The target was the ENTH domain of clathrin coat assembly protein AP180A from Saccharomyces cerevisiae.

Target sequence: MTTYFKLVKGATKIKSAPPKQKYLDPILLGTSNEEDFYEIVKGLDSRINDTAWTIVYKSLLVVHLMIREGSKDVALRYYSRNLEFFDIENIRGSNGSASGDMRALDRYDNYLKVRCREFGKIKKDY

Starting minibinder sequence: MTKDEIKLVLAGLDILEKDYKEVEKSAKKAKDKKAAKSILKALKEKMKDNRASMKKLKKELAQ

The predicted pose of the binder on its target:
Amino acid sequence: MTTYFKLVKGATKIKSAPPKQKYLDPILLGTSNEEDFYEIVKGLDSRINDTAWTIVYKSLLVVHLMIREGSKDVALRYYSRNLEFFDIENIRGSNGSASGDMRALDRYDNYLKVRCREFGKIKKDY
Amino acid sequence: MTKDEIKLVLAGLDILEKDYKEVEKSAKKAKDKKAAKSILKALKEKMKDNRASMKKLKKELAQ
């Protein structure tokens, strides 16, 4: 496991608080390096498949911040080719018994999936 | 929801609002006017929903 995997875990801790900048800033810088970005997305693959809604929600938040503030189009290109990231079946399978605000999570997940899918359909830089 | 949970959701909604405004600007500059019109229509509804959610949660947080 690399330093980026630890940073991703730190940004997606189960605590309800938003991710701290000390984790986010290095993640965002890491989007400029192909190997670092690969490690970041592998870490997020693990976190998005959690059953705790805060971990899943924060994973979506990190992806969104990479899209907005990371290297141009890096996250959009990646997730447009890896849309299954947004399926979040583990939390949905367990959610009927113990979860937070699933409506907010589902809405955010769907927005990001559509955002990435539309980018891939256009195949244009913004 | 707890106040911490509300703050977390609001953080996401704030970023969404910024994202919607940027997509709106890009769509207005697009060469394909038919595609732009469709995007702007869907975006208008999403922005309306986002602002309503933010208003509700900010009110709830103040209590």

All structures and binding effects here were computed, not measured, and may be mistaken.

## Candidate 1: K18S

The binder was changed by K18S, and predicted binding was probably impaired. K18, on the binder's first helix, only grazed target R68, as did the serine. Binder L16 and D19 both lost their packing against target H64, so any cost may have been indirect. The starting design remained the parent sequence.

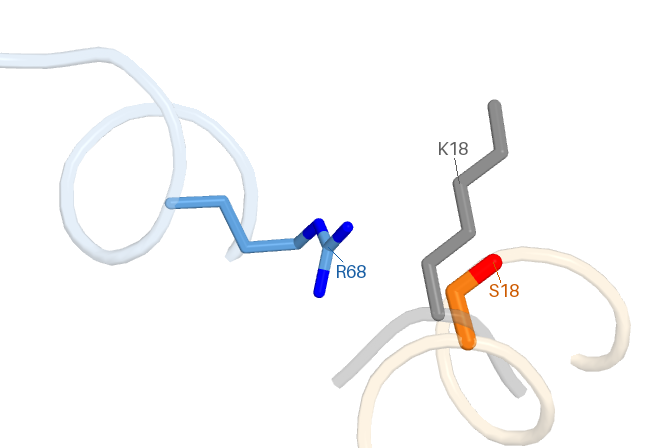
K18S beside target R68, with the old side chain in gray, the new one in orange and the target in blue. The close-ups each come from a single predicted structure, whose polar contacts are dashed; some don't hold up in repeat predictions, and the text doesn't count them.

## Candidate 2: A11V

Once the binder acquired A11V, the complex was predicted to be more stable. The alanine on helix 1 had made no consistent contact, whereas valine rested against target L61. The larger, branched side chain presumably reached hydrophobic surface that a lone methyl group could not. A11V entered the parent sequence.

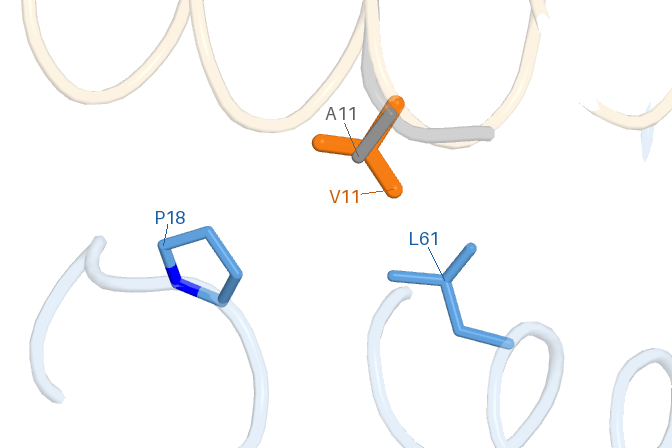
A11V with target P18 and L61.

## Candidate 3: I15E

The computed effect of I15E was weaker binding. Isoleucine on helix 1 had lain against target H64 and L65. Glutamate touched target L61 and L65 and formed a salt bridge with R68, but also came near the negatively charged E69. Meanwhile, binder D19 lost its own bridge to R68. The mutation seems to have traded one ion pair for another while putting a charge on a largely nonpolar patch, and it was dropped.

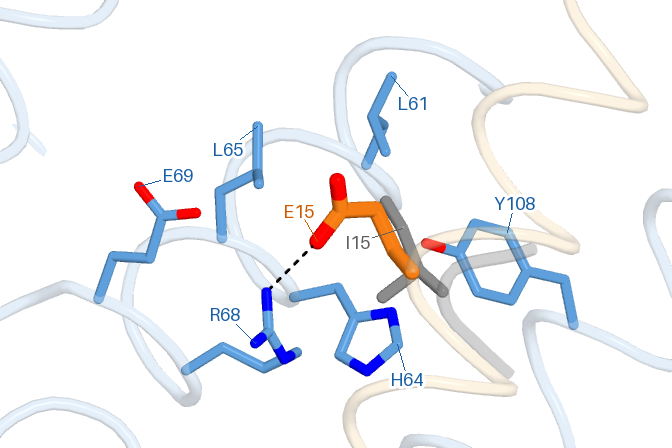
I15E among target L61, H64, L65, R68 and E69.

## Candidate 4: D19E

Set against the parent sequence, D19E roughly matched it in predicted binding. The aspartate on helix 1 had hydrogen-bonded to target H64 and Y111 and paired with R68 and R115. Glutamate, one methylene longer, lost the R68 bridge but kept the other polar links, which apparently sufficed. D19 stayed.

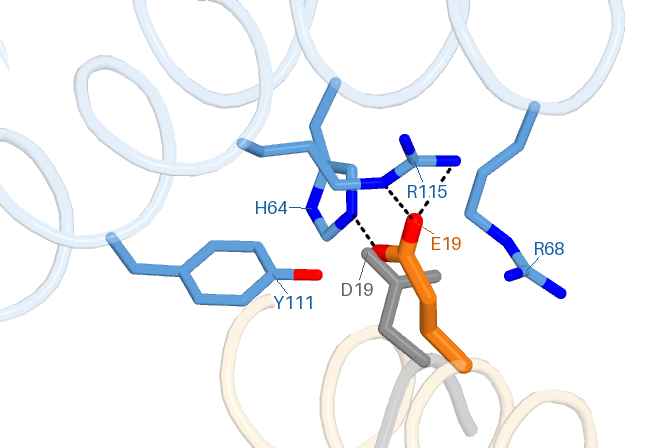
D19E with target H64, R68, Y111 and R115.

## Candidate 5: K18A

The mutation K18A had no net effect on modelled binding. Lysine and alanine alike only brushed target R68, suggesting that the long, charged side chain contributed little. That also made lost charge an unlikely explanation for the serine result. The parent sequence was unchanged.

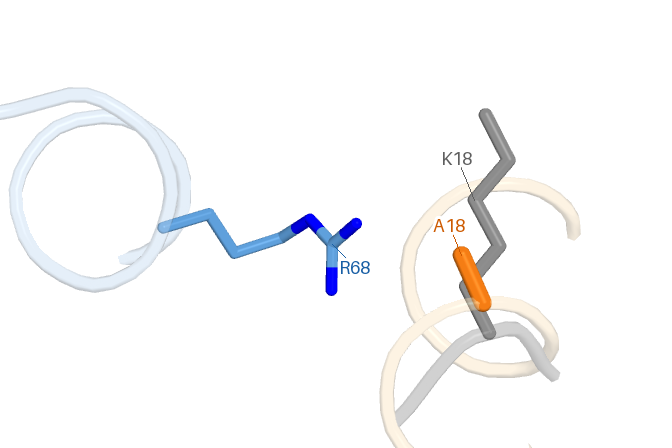
K18A next to target R68.

## Candidate 6: G12L/I15D/D19N

With G12L/I15D/D19N on helix 1, the complex was expected to be far less stable. Binder G12 had lightly touched target Y57, L61 and Y108, I15 had covered target H64 and L65, and D19 had bridged target R68 and R115. The mutant could not be placed reliably, so its contacts were unknown. Crowding at position 12, a new charge at 15 and a lost charge at 19 were all plausible causes, but could not be separated. All three mutations were discarded.

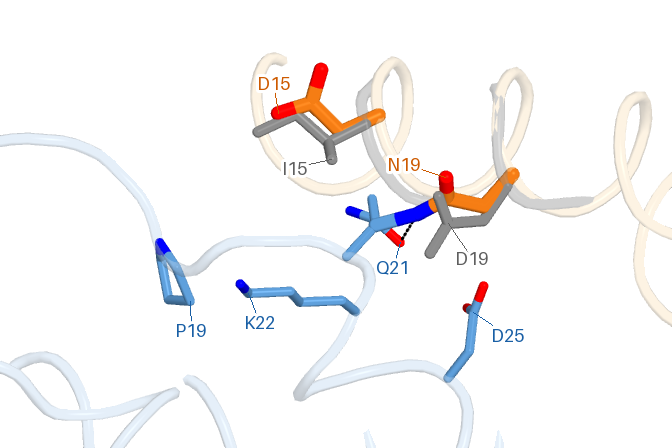
I15D and D19N, with the old binder overlaid on the new pose, near target P19, Q21, K22 and D25.

## Candidate 7: D19M

The predicted result of D19M was much weaker binding, and again no dependable pose emerged. Methionine cannot reproduce the aspartate's salt bridges and is a poor hydrogen-bond partner. Since glutamate had been tolerated, the likely lesson was that this site between target R68 and R115 favored a carboxylate. The parent sequence kept D19.

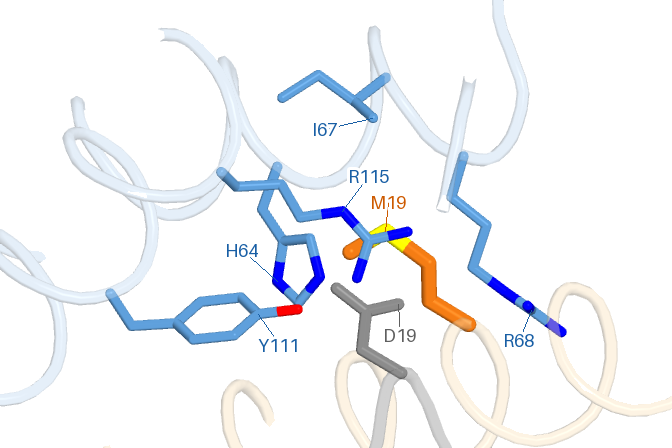
D19M amid target H64, I67, R68, Y111 and R115.

## Candidate 8: K46F

K46F outperformed the parent sequence in computed binding. The lysine, on helix 2, had lacked a steady partner, while phenylalanine settled against target N110, Y111 and V114. Elsewhere, binder V23 reached target R115 and binder S26 reached target Y126, though binder Y20 lost its packing with target Y111. The ring probably helped by burying more nonpolar surface under the second helix. K46F was carried forward with A11V.

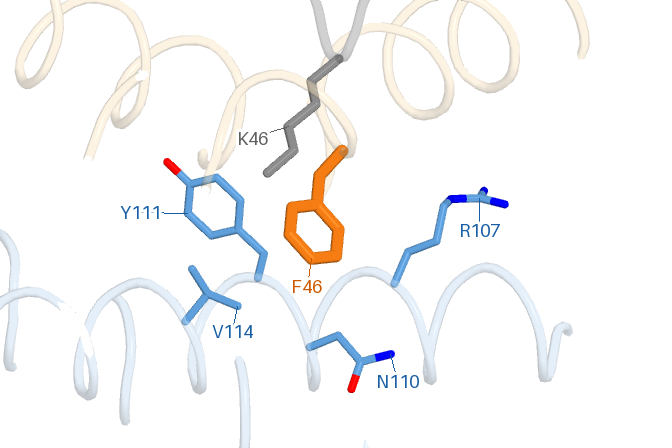
K46F facing target R107, N110, Y111 and V114.

## Candidate 9: K18W

Introducing K18W brought no net change in predicted binding. Tryptophan leaned on target R68, which lysine had only skimmed, but binder D19 lost its salt bridge to R68 and its hydrogen bond to target Y111. Gains and losses may have cancelled, and the mutation was not kept.

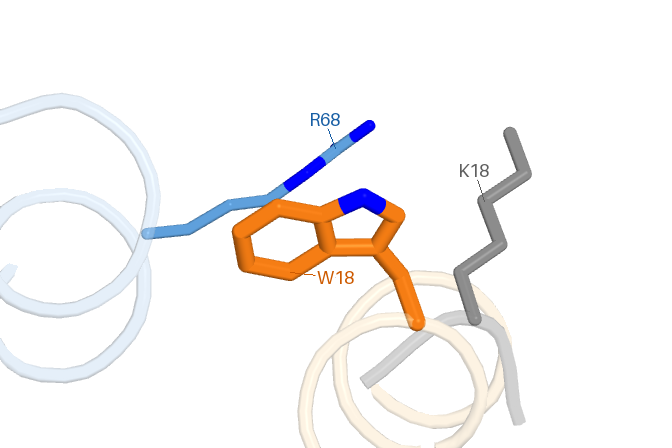
K18W alongside target R68.

## Candidate 10: L16R

When the binder took on L16R, the modelled complex became far more stable. Leucine on helix 1 had contacted target H64, Y108 and Y111. Arginine preserved that packing and added a hydrogen bond to target Y57. Its aliphatic stem could plausibly stand in for leucine while its guanidinium tip supplied polar bonding among the tyrosines. The gain came even though binder S26 and A30 lost contact with target Y126. L16R joined the parent sequence.

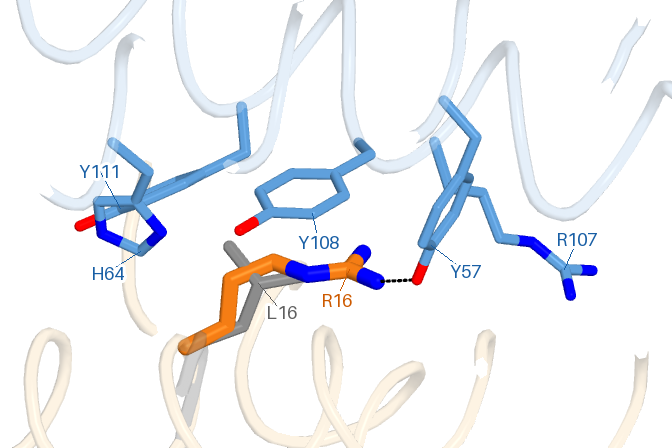
L16R with target Y57, H64, R107, Y108 and Y111.

## Candidate 11: E22Y

E22Y left expected binding neither stronger nor weaker. The glutamate on helix 1 had formed a salt bridge with target R68. Tyrosine instead hydrogen-bonded to target D125 and lay against D125 and Y126. This looked like an even exchange, and E22 was retained.

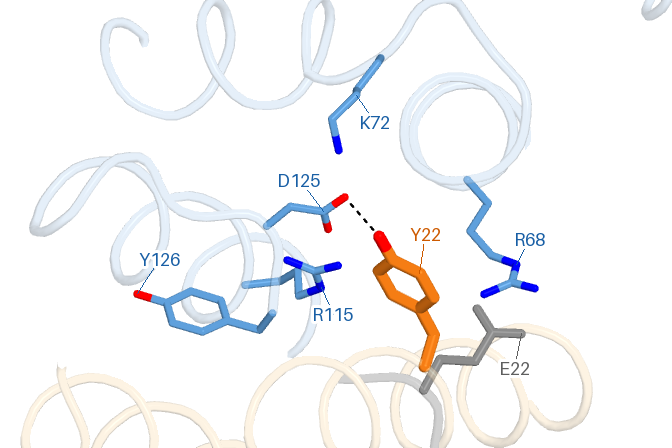
E22Y with target R68, K72, R115, D125 and Y126.

## Candidate 12: K18A

Tried again with K46F and L16R present, K18A came out level with the parent sequence in predicted binding. Neither side chain made more than glancing contact with target R68, consistent with a peripheral position. K18 stayed.

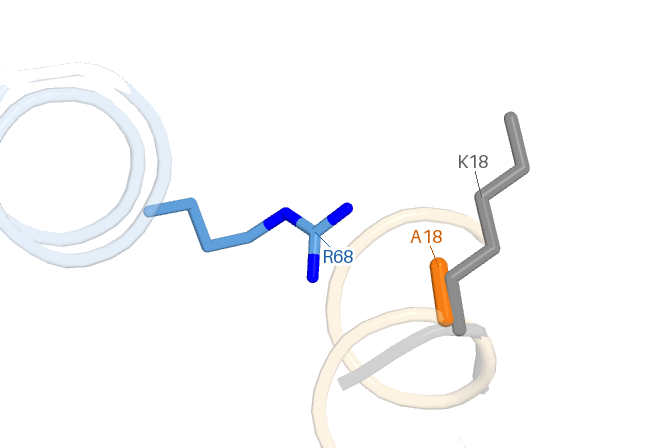
K18A near target R68.

## Candidate 13: I15L

The binder was altered by I15L, with no net effect on computed binding. Leucine kept the isoleucine's contacts with target H64 and L65 and also reached R68. However, neighboring binder R16 lost its hydrogen bond to target Y57 and its packing with H64 and Y108, perhaps offsetting any benefit. The mutation was not adopted.

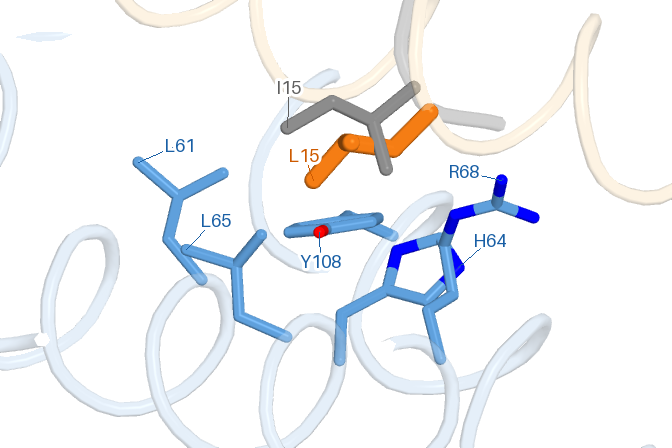
I15L among target L61, H64, L65, R68 and Y108.

## Candidate 14: L43F

With L43F, the complex was predicted to be about as stable as before. Leucine on helix 2 had touched target Y111, and phenylalanine extended that to V114 and R115. Against this, binder E22 lost its bridge to target R68, and binder S38 its hydrogen bond to target E118. The added bulk may simply have redistributed contacts, and L43 remained.

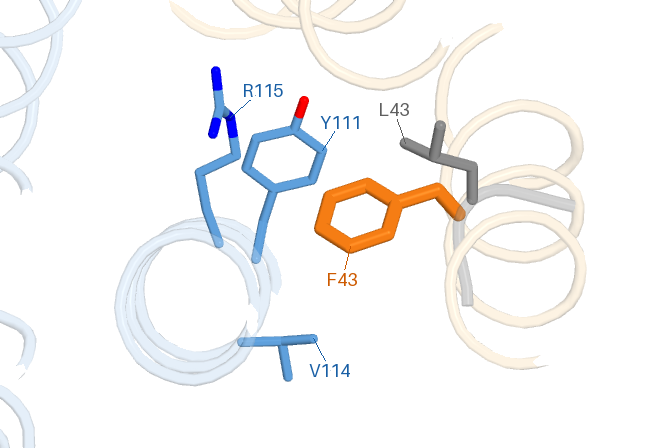
L43F beside target Y111, V114 and R115.

## Candidate 15: E5H/R16Y/S38I

The modelled effect of E5H/R16Y/S38I was far weaker binding. At position 5 on helix 1, histidine exchanged a hydrogen bond to target S99 for one to D101 and also touched W53. Tyrosine at 16 still met target H64 and Y111 but lost the Y57 hydrogen bond and Y108 packing. Isoleucine at 38, on helix 2, gave up the serine's hydrogen bond to target E118 and found no stable replacement. Binder D19 and E22 lost polar contacts too. Removing R16 was a reasonable suspect given candidate 10, but R16Y was never tested alone. None of the three was kept.

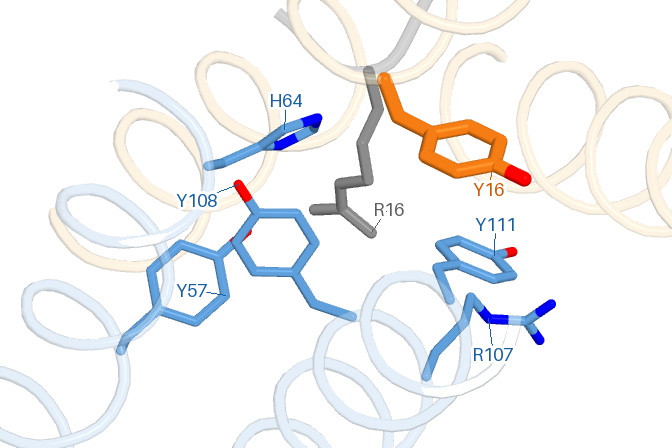
R16Y with target Y57, H64, R107, Y108 and Y111.

## Candidate 16: I15V/Y20F/V23W

I15V/Y20F/V23W, all on helix 1, surpassed the parent sequence in predicted binding. Valine at 15 retained target H64 and L65 and added L61. Phenylalanine at 20 sat against target Y111, which the tyrosine had scarcely reached. At 23, where valine had met only target R115, tryptophan spread across Y111, V114, R115 and E118. Broader nonpolar burial was a plausible explanation, though no single mutation could be credited. All three were kept.

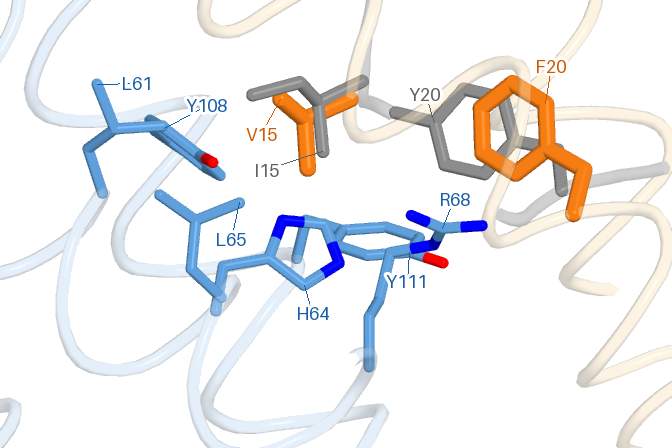
I15V and Y20F with target L61, H64, L65, R68, Y108 and Y111.

## The final design and what the target favored

Candidate 16 was the best overall. It carried A11V/I15V/L16R/Y20F/V23W/K46F and was predicted to bind far better than the starting design, with a confidently modelled interface.

Final sequence: MTKDEIKLVLVGLDVREKDFKEWEKSAKKAKDKKAAKSILKALKEFMKDNRASMKKLKKELAQ

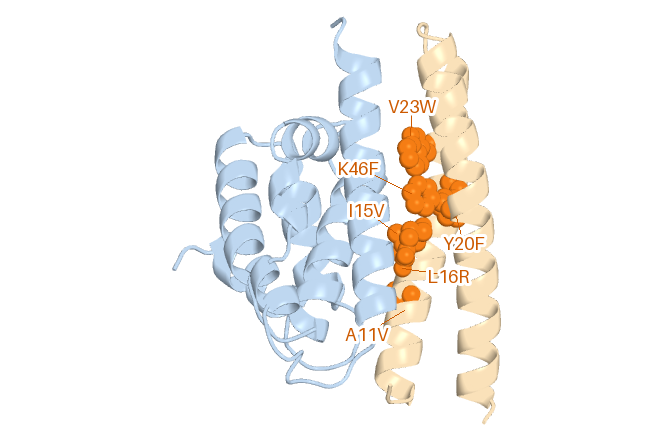
The whole final complex, with the target in pale blue, the binder in pale orange and side chains that differ from the start as orange spheres.

The predictions favored two polar anchors on binder helix 1. One was arginine at 16, lying along target H64, Y108 and Y111 and hydrogen-bonding to Y57. The other was a carboxylate at 19, engaging target H64, Y111 and R115.

Around these, they favored modest aliphatic side chains at binder positions 11 and 15, near target L61 and L65. Aromatic rings suited the surface around target Y111 and V114, with direct support for binder F46 and only joint support for F20 and W23. Binder L8 and V9 covered the area around target Y57 but were never varied.

Extra bulk at binder positions 18, 22 and 43 brought new contacts without a predicted gain. The changes to avoid, as modelled, were an acidic residue at 15, loss of the carboxylate at 19 and, less directly shown, replacing R16 with tyrosine.